# Minibinder mutations against a Verrucomicrobiales PIN domain nuclease

The target is a PIN domain nuclease from a Verrucomicrobiales bacterium.

Target sequence: MIGNLCANVKLVASVFFDTNILVYSVDEADPQKREIALSLIAKHAIAKDAAISAQVLQEFYAASTRRLGINPIEARQLVKDFQMFELVQVTPGIIDEAIDRSILDQISFWDGLILSAAKLSRCEKLYSEDMSHGQVINGVMIYDPFL

Starting binder: DLAEDFRNMTAEGRHEFEVYIFITWLQYRFKDREDRAEIRRLLEQYFAALEAVLASGDLSDEKYEDLDVLRERIADLLDVIEALDAEDDDDDDD

In silico complex, binder last:
Amino acid sequence: MIGNLCANVKLVASVFFDTNILVYSVDEADPQKREIALSLIAKHAIAKDAAISAQVLQEFYAASTRRLGINPIEARQLVKDFQMFELVQVTPGIIDEAIDRSILDQISFWDGLILSAAKLSRCEKLYSEDMSHGQVINGVMIYDPFL
Amino acid sequence: DLAEDFRNMTAEGRHEFEVYIFITWLQYRFKDREDRAEIRRLLEQYFAALEAVLASGDLSDEKYEDLDVLRERIADLLDVIEALDAEDDDDDDD
């Protein structure tokens, strides 16, 4: 790989966080999973090698305020803070890929969106409690850190 | 000396400090006014040190911009704490 191109293509994101990782980090009702989520977030924030999508931020705000009862002022700041990770937008291309994955791999459209964002950010691993641990879909390994 | 620590801070050190602030915010979840008062005092110390360094005139333009971004982040967190305290005061008046 040659100078300018290699410098502009950061080999940064290797992991992608599904929404439940972020939600567990603020879920005081489950201190064991919260501690695991906090540890993962800290590790990958330091390493600068994690990504999330706009969908993850949307779902986090909804879950934190509606399900966990977190003050909207605090949740707004947390949404801003989580943007220290690489942020993948949900584009028509990601939507098209998610549709293809839902048909070909028989996963939900919503899971397909998360996986497509992970692939677009070139992540090798998706941290998620809600998908099948150890499965590899379209080159992305699903890893449940809570097992 | 905090001001000297910020003056000498590398780009990597600033990143690690920002992550430290972020994780501290996540970990303590400032529901308790007493916890908010404790972290507010710490953030105010950081803010004052950053103000002193930025006022010194000894910084390159790049270093000034980097530390100014950090100052703004600290100020934003202080504003959130103030807003949460104001909501608690309104609830307690009933």

All structures and effects on binding here are computed predictions, and none is measured.

## F22I, V69A and E87Q

In the starting binder, Phe22 on helix 2 rests against target Ile41, Asp81, Phe82 and Met84. On helix 4, Val69 has no lasting target contact and Glu87 hydrogen-bonds to target Asn71. The predicted consequence of F22I, V69A and E87Q is strengthened binding, and this candidate becomes the parent.

Ile22 keeps only target Asp81 and Met84, Ala69 stays off the interface, and Gln87 retains the hydrogen bond. Binder Glu12 loses its salt bridge to target Lys48. These contacts do not explain the gain.

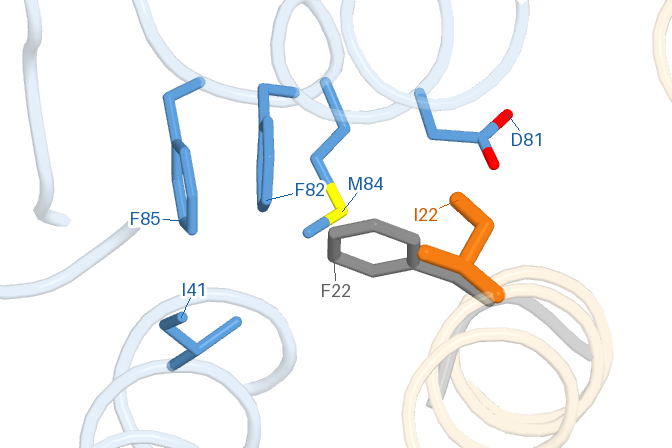
F22I near target Ile41, Asp81, Phe82 and Met84, with the old side chain gray, the new one orange and target residues blue. Each close-up shows one of several predicted models, with close polar atoms joined by dashes; a bond that most other predictions lack is treated as absent in the text.

## V19K, L26V and R73N

Binder Val19 touches target Ala45 and Ile46, and Arg73 forms a salt bridge with target Asp81. Binder Leu26 lies against target Leu38, Leu78 and Phe82, with a backbone hydrogen bond to Arg34. Checked in silico, V19K, L26V and R73N look like a major downgrade.

The candidate cannot be placed reliably on the target. Charge at a nonpolar contact, a shorter hydrophobic side chain and removal of a salt bridge could each contribute.

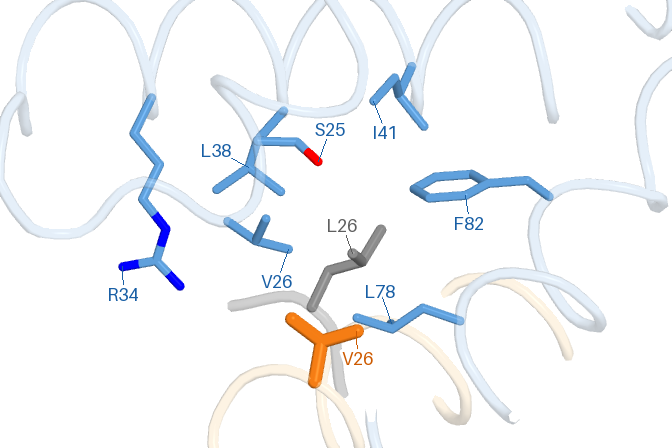
L26V laid onto the parent's pose, near target Leu38, Leu78 and Phe82.

## I22R and Q27I

Binder Ile22 contacts target Asp81 and Met84, while Gln27 has a backbone hydrogen bond to target Arg34. Within the binder, the I22R and Q27I changes decrease predicted affinity.

Ile27 keeps the backbone bond. Arg22 gains a salt bridge to target Asp81 as binder Arg73 loses its own, so the new pairing may simply replace the old.

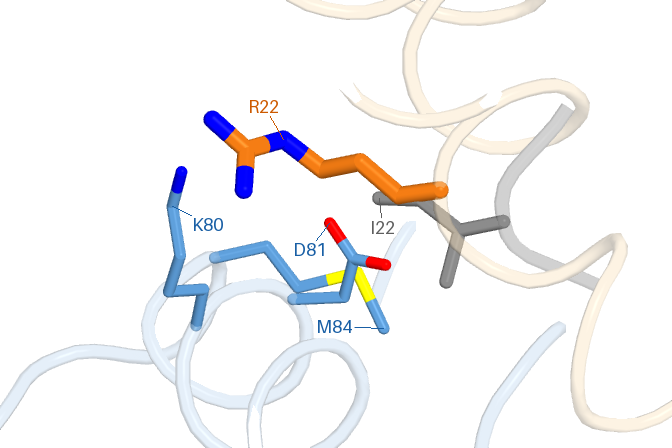
I22R with target Lys80, Asp81 and Met84.

## H15A and L26E

Binder His15 hydrogen-bonds to the backbone of target Ala45 and Ile46 and leans on Ile46 and Lys48. Binder Leu26 occupies the hydrophobic patch around target Leu38 and Phe82. The binder with H15A and L26E is a much weaker predicted hit than the parent.

Ala15 only grazes target Lys48, and Glu26 retains just target Leu78. Losing the histidine's hydrogen bonds and putting a carboxylate against nonpolar side chains are both plausible costs.

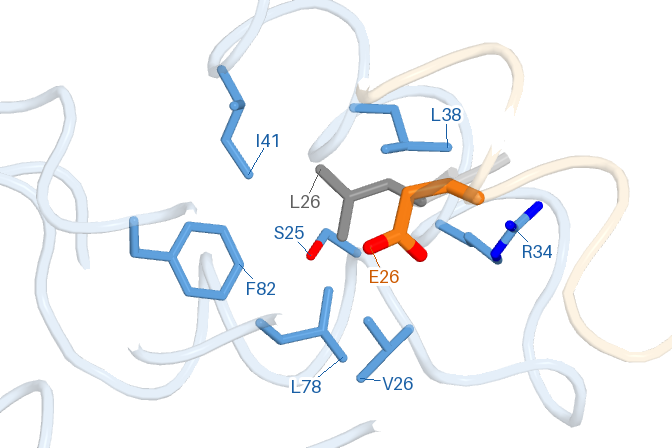
L26E among target Leu38, Leu78 and Phe82.

## L26A, D76V and L84Q

Binder Leu26 covers the hydrophobic patch, Asp76 brushes target Gln77, and Leu84 sits against target Asn71 and Ile73. The modelled consequence of L26A, D76V and L84Q is greatly weakened binding.

All three new residues make only marginal contact. The pose shifts, and binder Arg29 loses its bonds to target Val26 and Glu28. Reduced hydrophobic contact on both helices probably lets the binder slide.

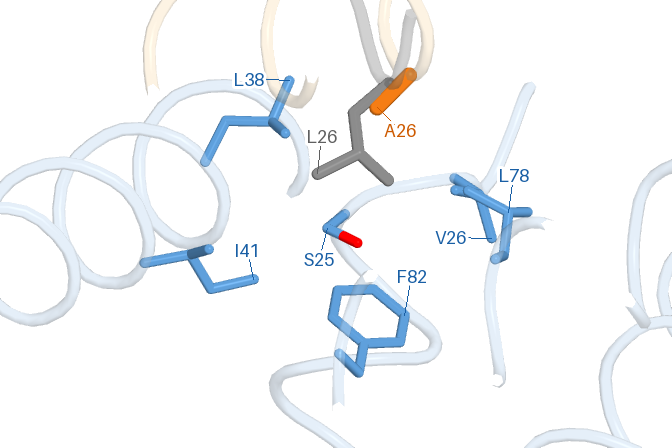
L26A near target Leu38, Leu78 and Phe82.

## E16V and R73Y

Binder Glu16 touches target Ile46, and Arg73 pairs with target Asp81. Checked in silico, E16V and R73Y look like an upgrade, and this candidate becomes the parent.

Val16 has no persistent target contact. Tyr73 both hydrogen-bonds to target Asp81 and rests against it, while binder Gln27 gains contact with target Leu38. Tyrosine's combination of ring and hydroxyl may suit this site, though its effect is not separated from that of E16V.

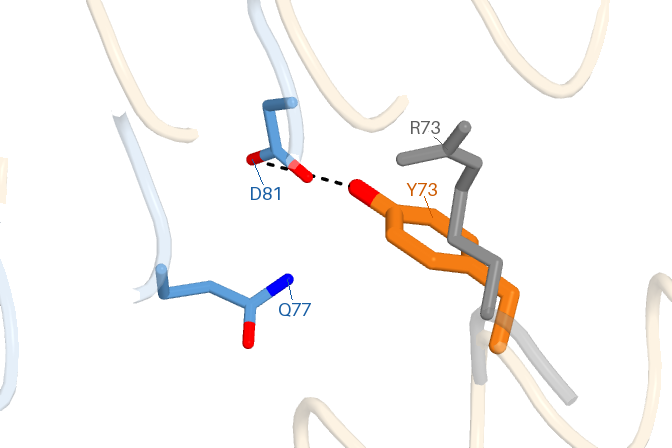
R73Y with target Gln77 and Asp81.

## R29K, S56E and V80T

Binder Arg29, in a loop, forms salt bridges with target Glu28 and Glu74 and touches Val26 and Ile70. Binder Ser56 on helix 3 is off the interface, and Val80 meets target Gln77. Within the binder, R29K, S56E and V80T lower the expected affinity.

Glu56 stays clear of the target and Thr80 adds a hydrogen bond to target Gln77, but Lys29 touches only target Glu28, without a salt bridge. Arginine's broad guanidinium group may span the acidic pair better than lysine's amine.

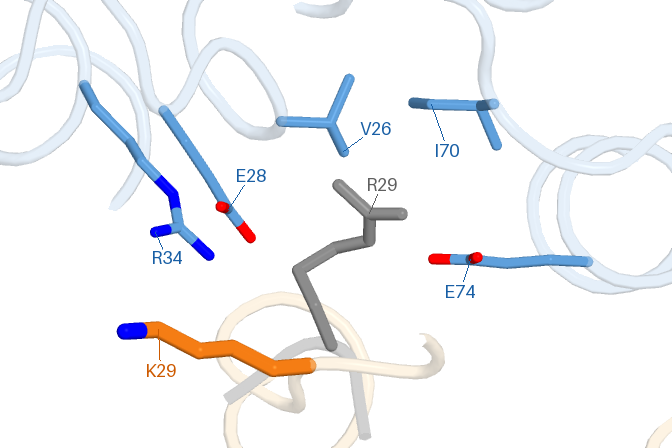
R29K near target Val26, Glu28, Ile70 and Glu74.

## V80D and L84W

On binder helix 4, Val80 contacts target Gln77, and Leu84 contacts target Asn71 and Ile73. The binder with V80D and L84W is a far weaker computed hit than the parent.

No dependable binding arrangement emerges. Aspartate may be costly to bury, and tryptophan may be too bulky for this site.

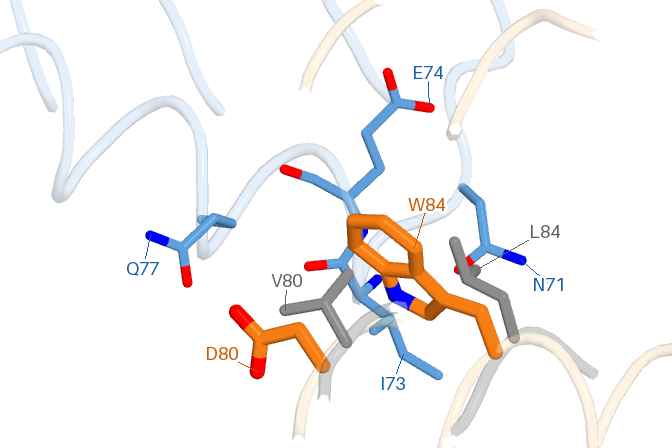
L84W and V80D laid onto the parent's pose, near target Asn71, Ile73, Glu74 and Gln77.

## H15K, V19L and L26V

Binder His15 bonds to the backbone of target Ala45 and Ile46, Val19 touches those same residues, and Leu26 meets target Leu38 and Phe82. The predicted consequence of H15K, V19L and L26V is sharply weakened binding.

Lys15 loses the hydrogen bonds and sits near target Lys48, where repulsion is likely. Leu19 trades target Ile46 for Met84, and Val26 trades target Leu38 for Leu78 while losing the backbone bond to Arg34.

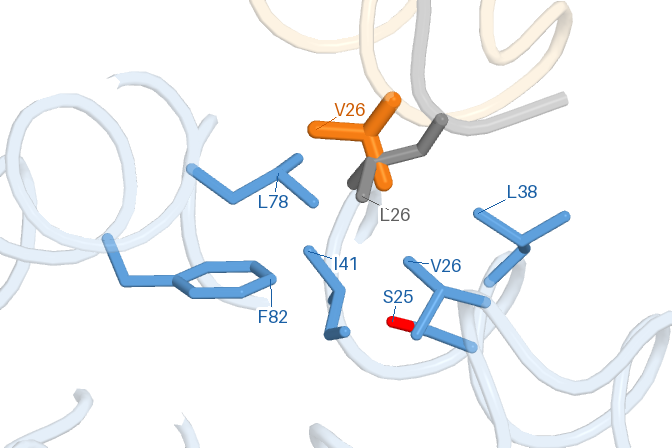
L26V among target Leu38, Leu78 and Phe82.

## Y73V and L84M

Binder Tyr73 hydrogen-bonds to target Asp81, and Leu84 rests on target Asn71 and Ile73. Checked in silico, Y73V and L84M look like a severe downgrade.

The complex is too uncertain to assign contacts. Valine lacks tyrosine's reach and hydroxyl, a plausible cause, though flexible methionine may also fit less well than leucine.

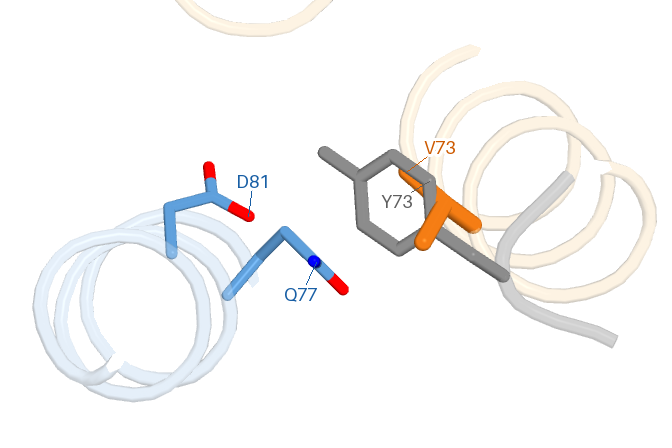
Y73V near target Gln77 and Asp81.

## K31V and L77F

Binder Lys31, in the loop, forms a salt bridge with target Glu28, and Leu77 lies against target Gln77. Within the binder, K31V and L77F greatly decrease predicted affinity.

Val31 hardly reaches target Glu28. Phe77 adds contact with target Asp81, and binder Asp76 pairs with target Lys80, but binder Ile23 and Gln27 lose target Ile41 and Leu38, respectively. The lost loop charge and looser helix 2 may outweigh the additions.

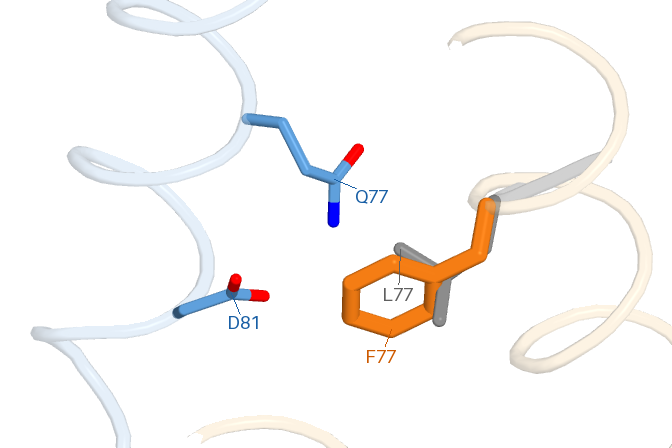
L77F with target Gln77 and Asp81.

## I22Q and V80P

Binder Ile22 meets target Asp81 and Met84, and Val80 meets target Gln77. The binder with I22Q and V80P is a much weaker modelled hit than the parent.

Both new residues keep those partners, but binder Trp25 loses its hydrogen bond to target Glu74, among other changes along helix 2. Proline may distort helix 4, and polar glutamine may suit target Met84 poorly.

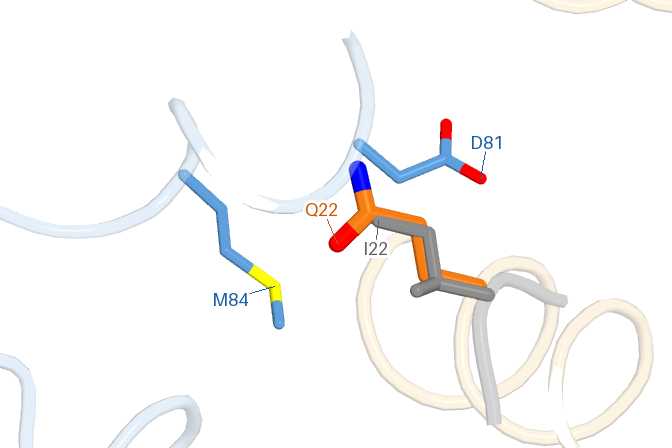
I22Q with target Asp81 and Met84.

## L26F and K31R

Binder Leu26 touches target Leu38 and Phe82, and Lys31 pairs with target Glu28. The expected consequence of L26F and K31R is weakened binding.

Arg31 preserves the salt bridge, and Phe26 additionally reaches target Leu78 and Asp81. However, binder Ile22, Ile23 and Trp25 lose their respective links to target Asp81, Ile41 and Glu74, suggesting that the larger ring displaces its neighbours.

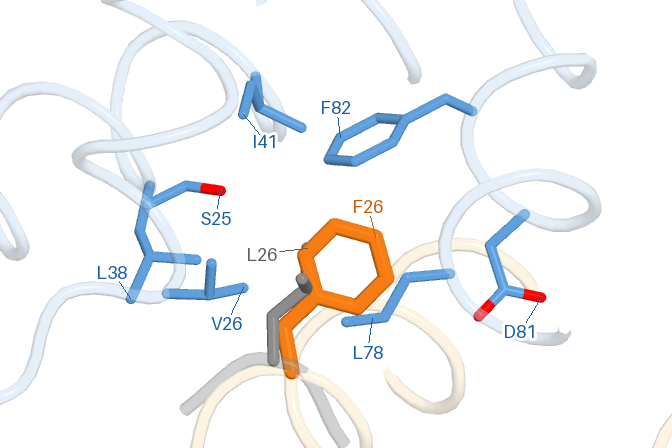
L26F among target Leu38, Leu78, Asp81 and Phe82.

## R29K and V80T

Binder Arg29 bridges target Glu28 and Glu74, while Val80 touches target Gln77. Checked in silico, R29K and V80T look like a downgrade.

Thr80 again hydrogen-bonds to target Gln77. Lys29 now forms a salt bridge with target Glu28 but still misses Val26, Ile70 and Glu74. The earlier loss therefore does not require S56E, although these two mutations remain unseparated.

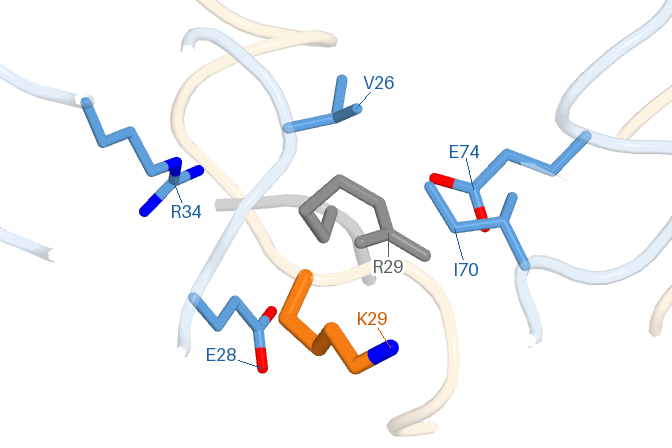
R29K with target Val26, Glu28, Ile70 and Glu74.

## L26Q, R29Y and Y73E

Binder Leu26 sits in the hydrophobic patch, Arg29 spans target Glu28 and Glu74, and Tyr73 bonds to target Asp81. Within the binder, L26Q, R29Y and Y73E cut predicted affinity steeply.

The candidate has no trustworthy placement. All three may clash with the local chemistry: Gln26 is polar, Tyr29 lacks positive charge, and Glu73 would face another acid.

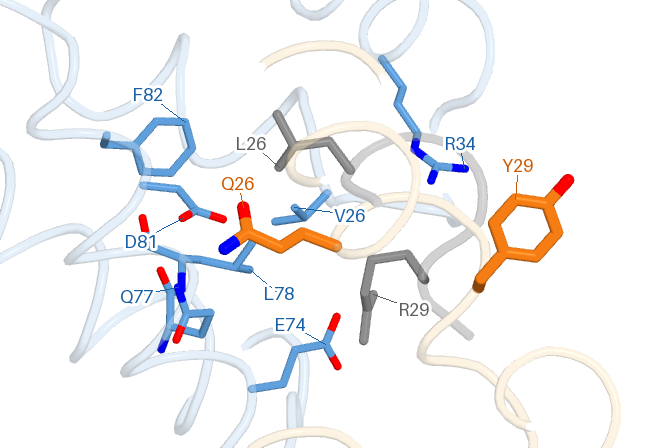
L26Q and R29Y laid onto the parent's pose, near target Val26, Glu74, Leu78 and Phe82.

## L26F and Q87T

Binder Leu26 contacts target Leu38 and Phe82, and Gln87 hydrogen-bonds to target Asn71. The binder with L26F and Q87T is a weaker predicted hit than the parent.

The shorter Thr87 loses that bond. Phe26 again spreads to target Leu78 and Asp81, and binder Ile22, Ile23 and Trp25 lose the same links as before, which supports the crowding explanation.

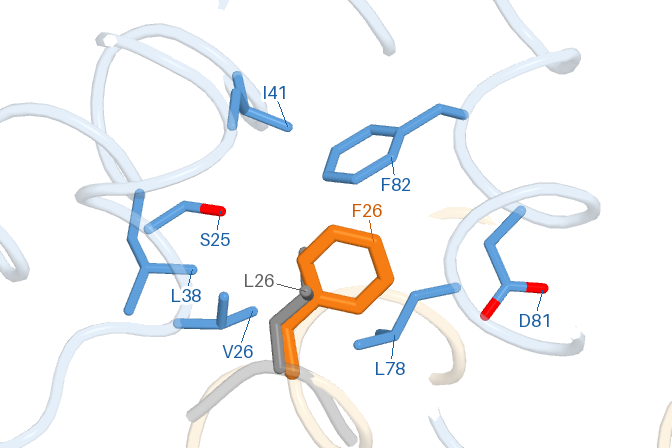
L26F with target Leu38, Leu78, Asp81 and Phe82.

## V19L and L77K

Binder Val19 rests on target Ala45 and Ile46, and Leu77 on target Gln77. The computed consequence of V19L and L77K is weakened binding.

Leu19 adds target Met84, and Lys77 gains a salt bridge to target Asp81. Binder Ile23, Gln27 and Lys31 all lose contacts, so the longer side chains may disturb the surrounding fit.

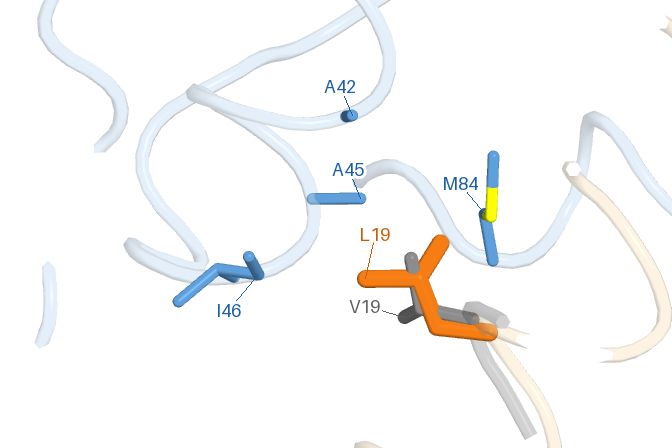
V19L near target Ala42, Ala45, Ile46 and Met84.

## E12G, I22V and R29E

Binder Glu12 skims target Ile46, Ile22 touches target Asp81 and Met84, and Arg29 pairs with target Glu28 and Glu74. Checked in silico, E12G, I22V and R29E look like a large downgrade.

Gly12 leaves the interface and Val22 keeps its partners. Glu29 loses the salt bridges and lies close to target Glu28, making charge repulsion a likely contributor.

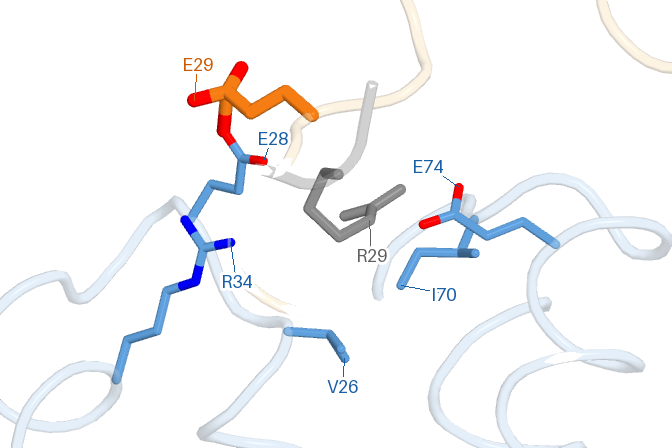
R29E near target Val26, Glu28, Arg34 and Glu74.

## The resulting design

The best design carries E16V, F22I, V69A, R73Y and E87Q. It is predicted to bind better than the start, with a confidently modelled interface.

Final binder: DLAEDFRNMTAEGRHVFEVYIIITWLQYRFKDREDRAEIRRLLEQYFAALEAVLASGDLSDEKYEDLDALREYIADLLDVIEALDAQDDDDDDD

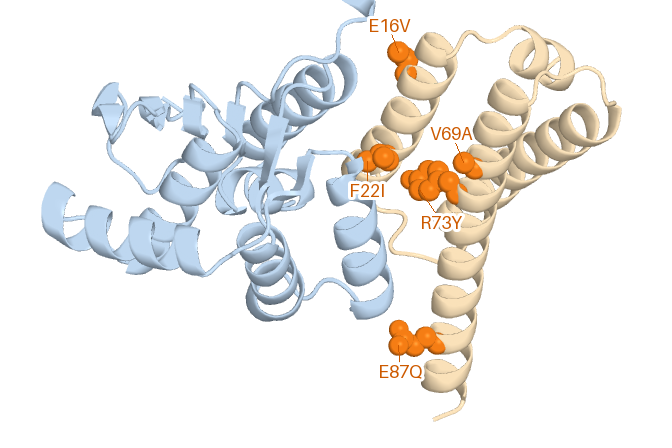
The whole final complex, with the target pale blue, the binder pale orange and side chains that differ from the start as orange spheres.

## What the predictions favor

Because mutations are always combined, these preferences are inferences. On binder helix 2, the predictions favor leucine at position 26 against target Leu38 and Phe82, supported by nonpolar Val19, Ile22 and Ile23. Candidates with phenylalanine at 26 fall back, and those with smaller or polar residues fall further. Binder His15 and Trp25 supply hydrogen bonds to the target's Ala45–Ile46 backbone and Glu74, respectively.

The binder loop favors positive charge, with Arg29 spanning target Glu28 and Glu74 and Lys31 beside Glu28. Helix 4 favors Tyr73 against target Asp81, aliphatic Leu77, Val80 and Leu84 along the target's Ile73–Gln77 face, and Gln87 reaching target Asn71.

The predictions argue against like charges near target Glu28, Lys48 or Asp81, proline within helix 4, and added bulk or salt bridges that come at the expense of neighbouring contacts.